# Editing a minibinder against a Leptospira PF08786 domain protein

The target is a PF08786 domain protein from Leptospira.

Target sequence: MVIPAHWVHMVIEGIPAFFEENGSGALQVYAFENKSGNYDLGEELKRYLKTHEIDFEEDKIASFENEEGNKIMACEFVKGERFWMVYMIANRKRMTLFTYNSDEMPPNYLVSELSTVISSIRFF

Starting binder: SREVELEIILNGKKKHLILRYWLDENGEVVFEAEVEGLEDKEYKDAVKEGVKENSKYIKEVAKEVLNQ

Every structure and outcome here is a computed prediction, and none has been tested experimentally.

## Trial 1: E60→Y

E60, on the binder's helix, only grazes target R47 and T51. Does E60→Y reduce predicted affinity?

Result: No, predicted affinity seems steady. The tyrosine rests against target R47, but binder A46 loses its hydrogen bond to target Q28, and binder N54 its packing against target Y48. Gain and losses may cancel. The starting design remains the current lead.

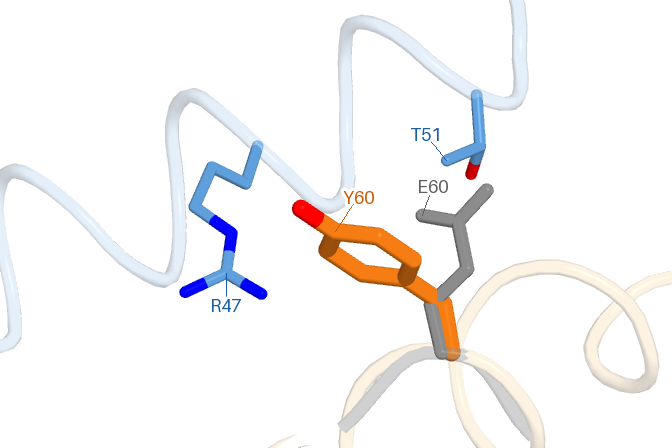
E60→Y beside target R47 and T51, with the old side chain gray, the new one orange and target residues blue. Each close-up shows one of several predicted models, with close polar atoms joined by dashes; the discussion ignores those that don't recur across predictions.

## Trial 2: A62→W

A62, also on the binder's helix, sits against target F32. If I introduce A62→W, does predicted binding go down?

Result: Yes, it is predicted to drop, and the edit is discarded. The tryptophan cannot be placed with confidence, so its contacts are unknown. Its large ring system may not fit a space that suits a methyl group.

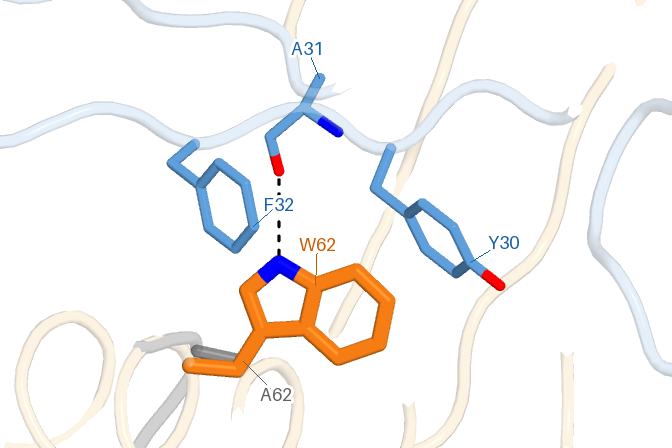
A62→W with target Y30, A31 and F32.

## Trial 3: E39→D + K41→R

In a binder loop, E39 brushes target H9, and K41 brushes target V8 and H9. True or false: E39→D + K41→R would boost predicted affinity.

Result: False; predicted affinity stays level, and neither edit is kept. The arginine settles against target V8, while the aspartate only skims target H9, M10 and V11. Both edits preserve charge at lightly engaged positions, which may explain the tolerance.

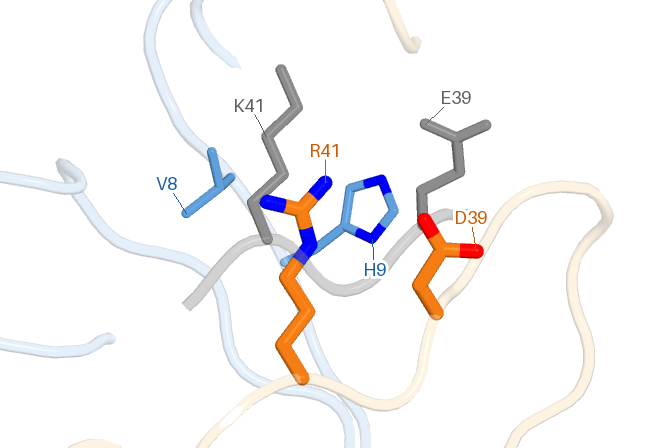
E39→D + K41→R near target V8 and H9, with the old binder laid onto the new pose.

## Trial 4: V47→A + K48→R

Early in the binder's helix, V47 nestles among target M10, I12, A17 and F19, while K48 just reaches target I12. Is V47→A + K48→R expected to hold the target more firmly than the current lead does?

Result: Yes, far more firmly in the prediction, and this becomes the current lead. The alanine lightly contacts target M10, I12, A17, A26 and Q28, and the arginine stays at the fringe of target I12. Valine may have crowded this spot, with a smaller, helix-favoring residue letting the helix seat better. The edits come together, however, so neither can take the credit alone.

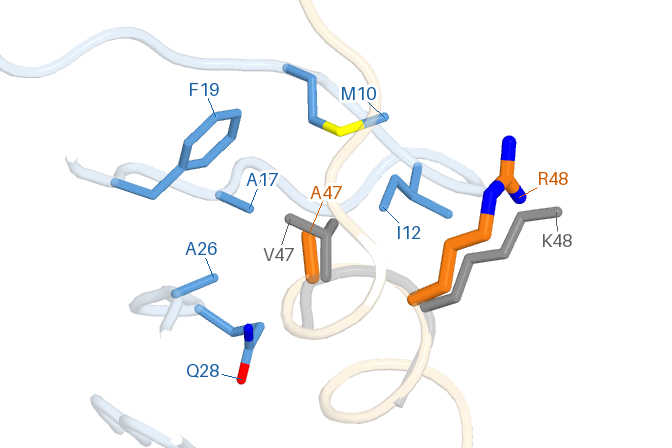
V47→A + K48→R among target M10, I12, A17, F19, A26 and Q28.

## Trial 5: A46→S

Binder A46, in the helix, lies against target G25 and A26, and its backbone hydrogen-bonds to target Q28 and N101. Does A46→S reduce modelled affinity?

Result: No, modelled affinity seems steady, so alanine stays. Serine keeps those contacts and adds hydrogen bonds to target R82 and the backbone of target S24. These may merely repay the cost of taking the hydroxyl out of water.

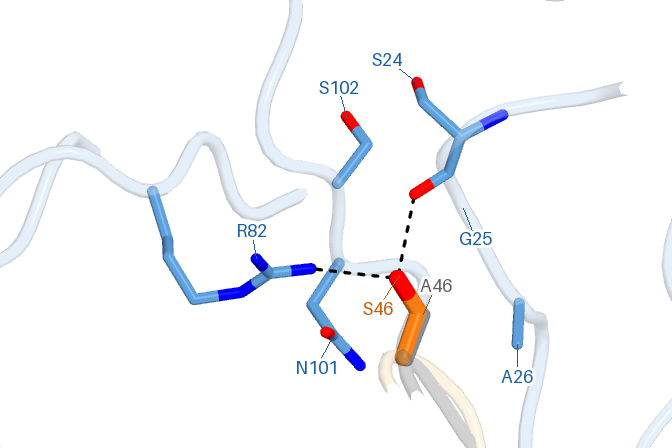
A46→S with target S24, G25, A26, R82 and N101.

## Trial 6: G50→F

G50, in the binder's helix, makes faint contact with target Q28, Y30, W84 and N101. If I introduce G50→F, does computed binding go down?

Result: Yes, computed binding drops, and glycine stays. The ring meets target Q28 and N101, but binder L19 loses its packing with target Y30, and binder A46 with target G25 and A26. The added bulk probably wedges the surfaces apart.

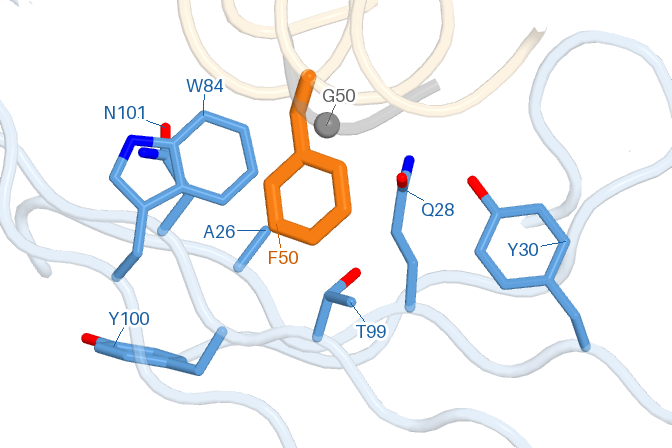
G50→F with target Q28, Y30, W84 and N101.

## Trial 7: L6→M + A62→L

L6, on the binder's first strand, contacts target T96, I121 and F123, while binder A62 faces target F32. True or false: L6→M + A62→L would raise predicted affinity.

Result: False; predicted affinity goes down, and the pair is dropped. Methionine loses target T96. Leucine still meets target F32, but contacts shift along the helix, where binder N54 no longer nestles against target Y48. Given the tryptophan result, crowding at binder position 62 is plausible, though this trial does not isolate it.

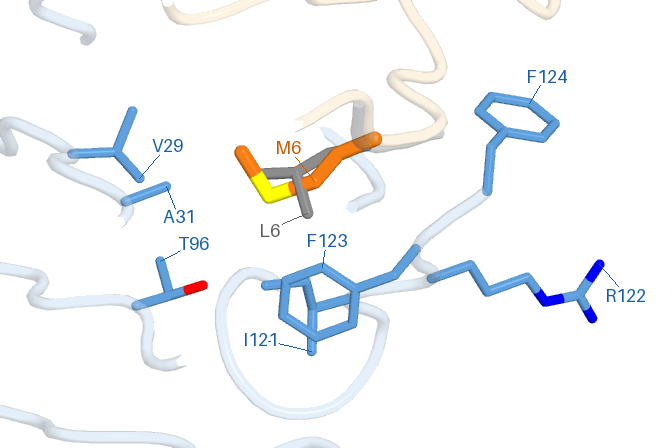
L6→M with target T96, I121 and F123.

## Trial 8: V65→E

Near the end of the binder's helix, V65 leans on target E33 and N34. Does V65→E give a firmer predicted hold than the current lead?

Result: Yes, the predicted hold is firmer, and the edit joins V47→A + K48→R in the current lead. Glutamate lies along target F32 and E33 and hydrogen-bonds to target Y39. Binder R2 also gains a salt bridge to target E33. These polar links probably outweigh the lost contact between binder L19 and target Y30.

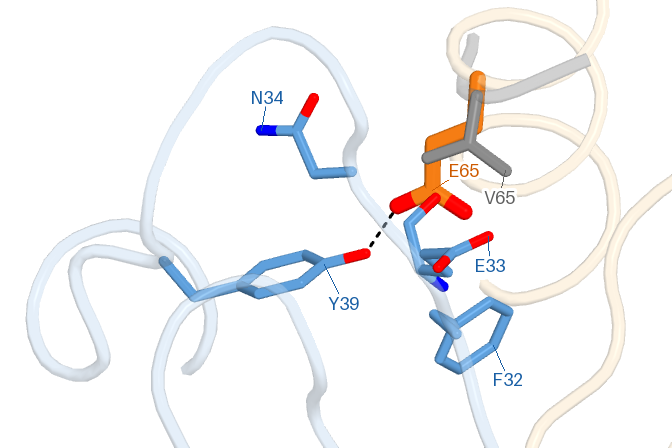
V65→E with target F32, E33, N34 and Y39.

## Trial 9: E39→H + Q68→L

Binder E39 grazes target H9. The binder's last residue, Q68, hydrogen-bonds to target N34, S36 and the K35 backbone. Does E39→H + Q68→L reduce predicted affinity?

Result: Yes, predicted affinity seems to decrease, so neither edit is kept. The histidine's backbone bonds to target H9, but leucine only skims target S36, and binder R2 loses its salt bridge. The likelier cause is leucine, whose side chain cannot replace glutamine's hydrogen bonds.

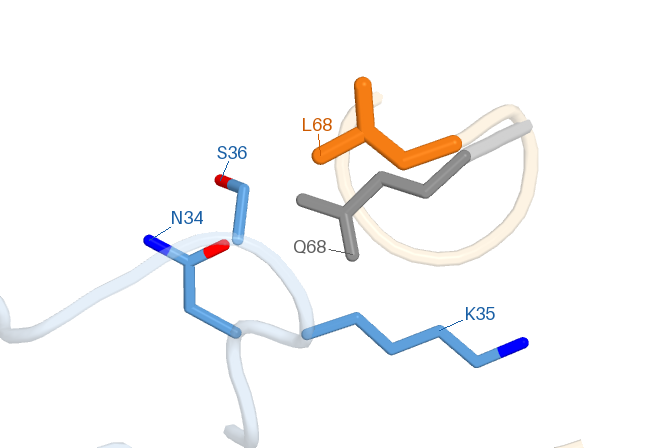
Q68→L beside target N34, K35 and S36.

## Trial 10: L6→M + I8→L

On the binder's first strand, L6 touches target T96, I121 and F123, and I8 touches target M1, I3 and F18. If I introduce L6→M + I8→L, does modelled binding go down?

Result: No, modelled binding holds steady, and the current lead stands. Leucine keeps isoleucine's partners, while methionine gives up target I121. Similarly sized hydrophobic residues seem acceptable here, which points toward A62→L as the trouble in trial 7.

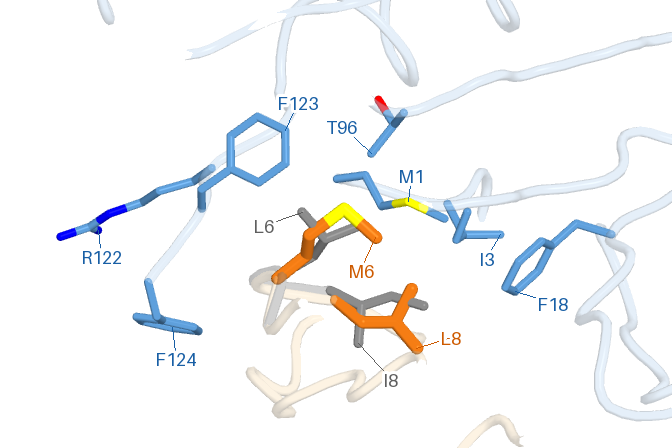
L6→M + I8→L with target M1, I3, F18, T96 and F123.

## Trial 11: V61→D

V61, on the binder's helix, rests on target F32. True or false: V61→D would boost computed affinity.

Result: False; computed affinity falls, and valine stays. Aspartate keeps contact with target F32 and forms a salt bridge with target R47, but sits close to target E44. Repulsion, plus the cost of placing a charge against a hydrophobic ring, probably outweighs the bridge.

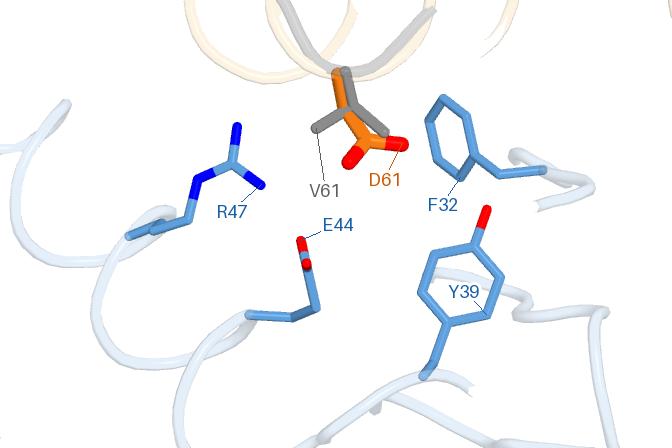
V61→D with target F32, Y39, E44 and R47.

## Trial 12: K41→S

Binder loop residue K41 has only a glancing contact with target H9. Is K41→S predicted to leave the target more firmly bound?

Result: No, about as firmly in the model, so lysine stays. Serine hydrogen-bonds to the backbone of target H9. In a loop, such bonding may simply replace bonds to water.

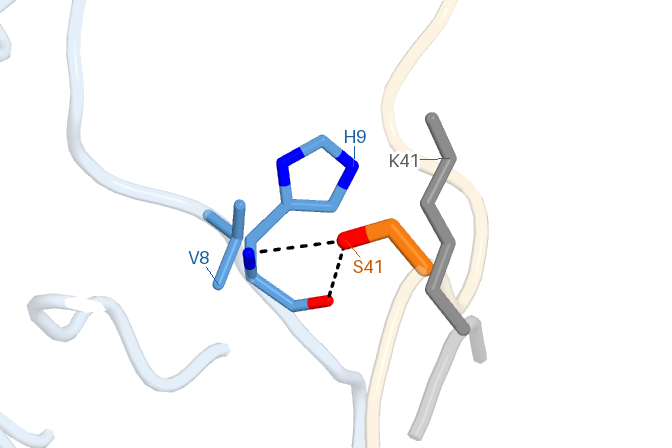
K41→S beside target V8 and H9.

## Trial 13: L6→F + K44→H

Binder L6 sits among target T96, I121 and F123. Binder K44, in the loop, lies across target F19 and hydrogen-bonds to the backbone of target E20, E21 and G23. Does L6→F + K44→H reduce predicted affinity?

Result: Yes, predicted affinity seems to decrease, and the pair is set aside. Phenylalanine keeps leucine's partners and adds target A31. Histidine touches target F19 and G25 and bonds to G23, but loses E20 and E21. Lysine's reach and charge may be missed, although the larger ring at binder position 6 could also contribute.

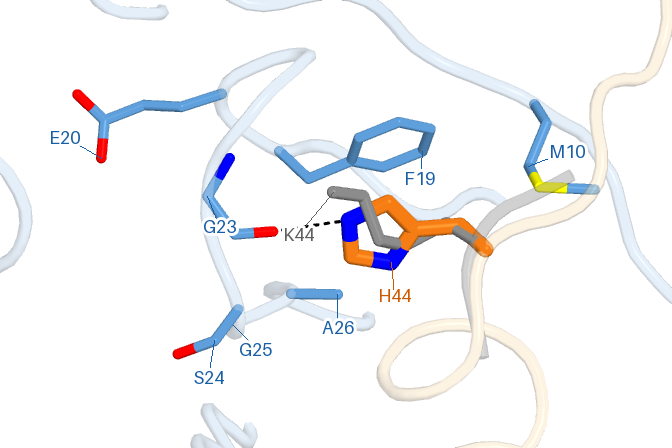
K44→H with target F19, E20, G23 and G25.

## Trial 14: F31→L + K44→Y

F31, on the binder's third strand, covers target G14 and I15, while binder K44 reaches over target F19 to the backbone of E20, E21 and G23. If I introduce F31→L + K44→Y, does predicted binding go down?

Result: Yes, it is predicted to drop sharply, and both edits are rejected. Leucine keeps the old partners and adds target Y30, but binder A33 loses its backbone pairing with target G14. Tyrosine bonds to the backbone of target G23 and G25 and, like histidine, loses E20 and E21. That shared loss suggests lysine matters, though neither trial changes it alone.

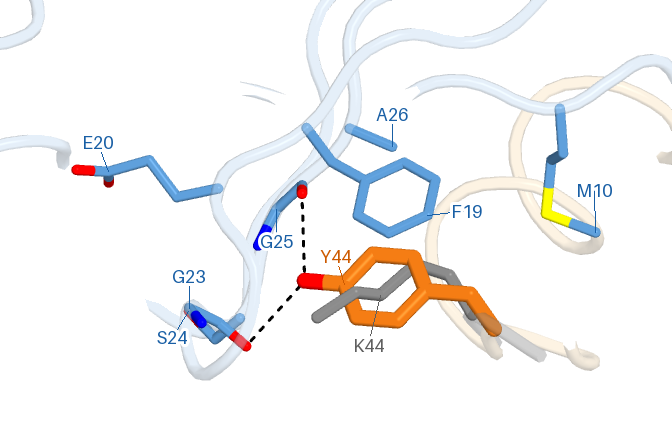
K44→Y with target F19, E20, G23, G25 and A26.

## Trial 15: E7→V + I8→V

Binder E7 pairs backbone to backbone with target M1 and R122, forms a salt bridge with R122 and touches F124. Binder I8 contacts target M1, I3 and F18. True or false: E7→V + I8→V would raise modelled affinity.

Result: False; modelled affinity falls steeply, and the current lead stands. Binder V7 loses both the salt bridge and the backbone bond to target R122, while binder V8 no longer reaches target I3 or F18. Valine generally suits strands, but here it probably lacks the charge or length required.

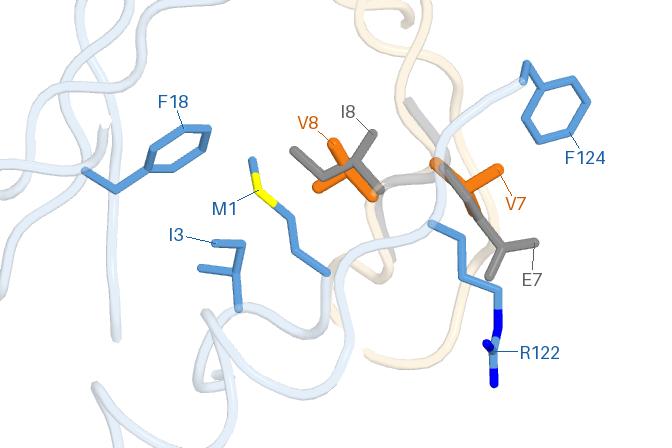
E7→V + I8→V with target M1, I3, F18, R122 and F124.

## Trial 16: E5→G

On the same binder strand, E5 rests against target F124 and shares a backbone hydrogen bond with it. Is E5→G expected to grip the target more firmly than the current lead does?

Result: No, the expected grip is about the same, and the edit is not kept. Glycine loses the packing but preserves the backbone bond, suggesting that this side chain contributes little.

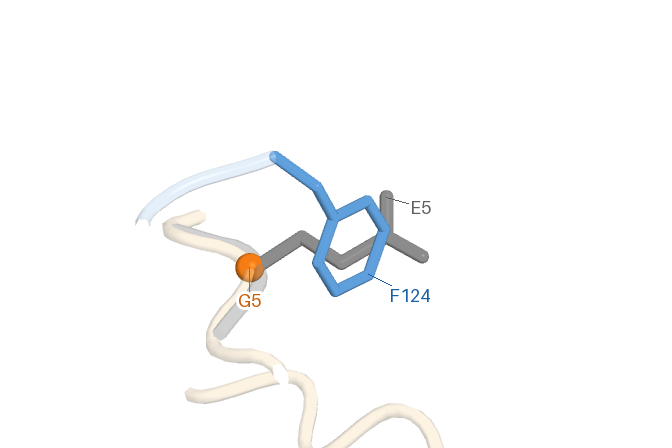
E5→G beside target F124.

## Trial 17: R2→Q + L17→I

Binder R2 lies against target E33 and the like-charged K35, forming a salt bridge with E33 and a hydrogen bond to its backbone. L17, on the binder's second strand, grazes target M1. Does R2→Q + L17→I reduce predicted affinity?

Result: Yes, predicted affinity seems to decrease greatly, so the pair is discarded. Glutamine retains only the hydrogen bond. Isoleucine presses on target M1 and F18, while binder V4, L6 and I8 lose target F123, T96 and F18, respectively. The missing charge, a disturbed first strand, or both could be responsible.

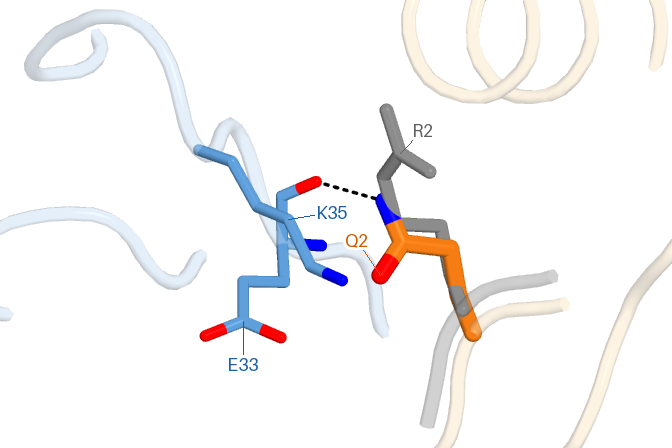
R2→Q beside target E33 and K35.

## Trial 18: L38→Y + K41→R

In the binder's loop, L38 contacts target H9 and V11, and K41 brushes target H9. If I introduce L38→Y + K41→R, does computed binding go down?

Result: No, computed binding holds steady, and the current lead is unchanged. Tyrosine adds target M10 and arginine reaches target V8. The contacts do not explain why this extra packing brings no gain.

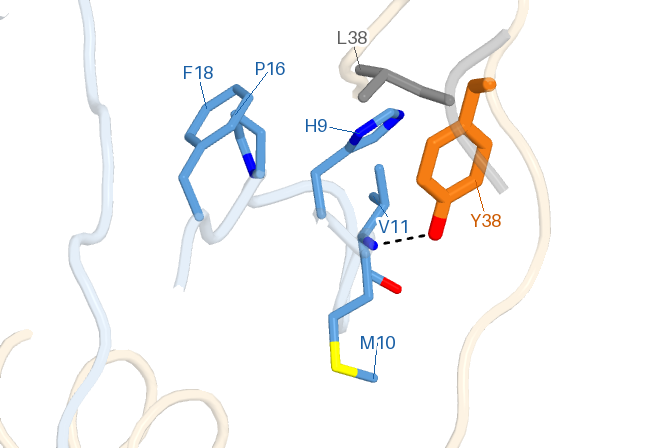
L38→Y with target H9, M10, V11, P16 and F18.

## Trial 19: E42→D + E53→R

Binder loop residue E42 lies against the like-charged target E21. On the helix, binder E53 forms a salt bridge with target K79 and leans on target W84. True or false: E42→D + E53→R would boost predicted affinity.

Result: False; predicted affinity stays level, and neither edit is kept. Aspartate leaves target E21 for I12, and the loop gains backbone pairing with target V11. Arginine keeps target W84 but loses the salt bridge. These changes may offset each other.

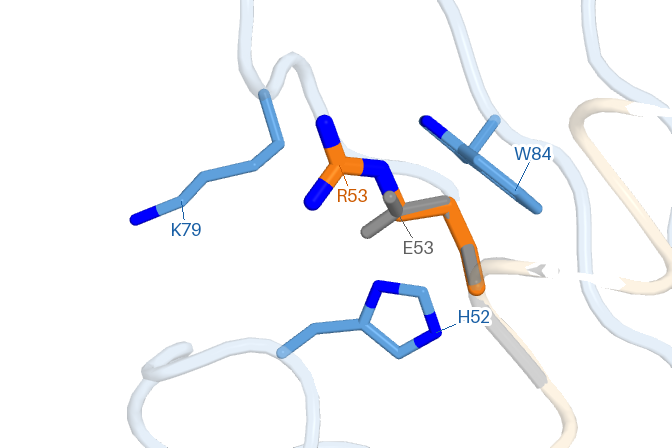
E53→R with target H52, K79 and W84.

## The best design: V47→A + K48→R + V65→E

The design from trial 8 is the best overall. Its interface is modelled with confidence, and it is predicted to bind far better than the starting design.

Final binder: SREVELEIILNGKKKHLILRYWLDENGEVVFEAEVEGLEDKEYKDAAREGVKENSKYIKEVAKEELNQ

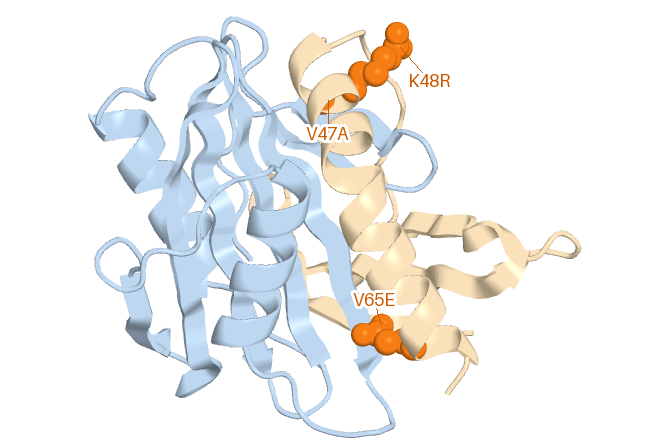
The final complex, with the target pale blue, the binder pale orange and the side chains of V47→A + K48→R + V65→E as orange spheres.

## What this target wants from a binder

The predictions favor a first strand that pairs its backbone with both ends of the target chain. Binder positions 6 and 8 suit hydrophobic side chains of about leucine's size, while binder R2 and E7 supply charges opposite target E33 and R122. Paired edits that remove either charge fare far worse.

Along the binder's helix, the predictions favor small residues at 47, 50 and 62, although alanine at 47 is only seen together with arginine at 48. Binder I58, V61 and A62 give target F32 a nonpolar surface, and glutamate at 65 reaches target Y39. Binder N54 and Y57 combine hydrogen bonds with packing around target Y48, but are never varied.

In the binder's loops, the predictions lean toward lysine at 44 for the backbone around target E20, and glutamine at 68 for target N34 to S36, both on the evidence of paired edits. Binder positions 5, 38, 41, 42, 46, 53 and 60 tolerate the edits tried without benefit, so an added contact need not improve predicted binding. The predictions argue against bulk at 50 or 62, a negative charge at 61, rings at 44, and shortening 7 and 8 together.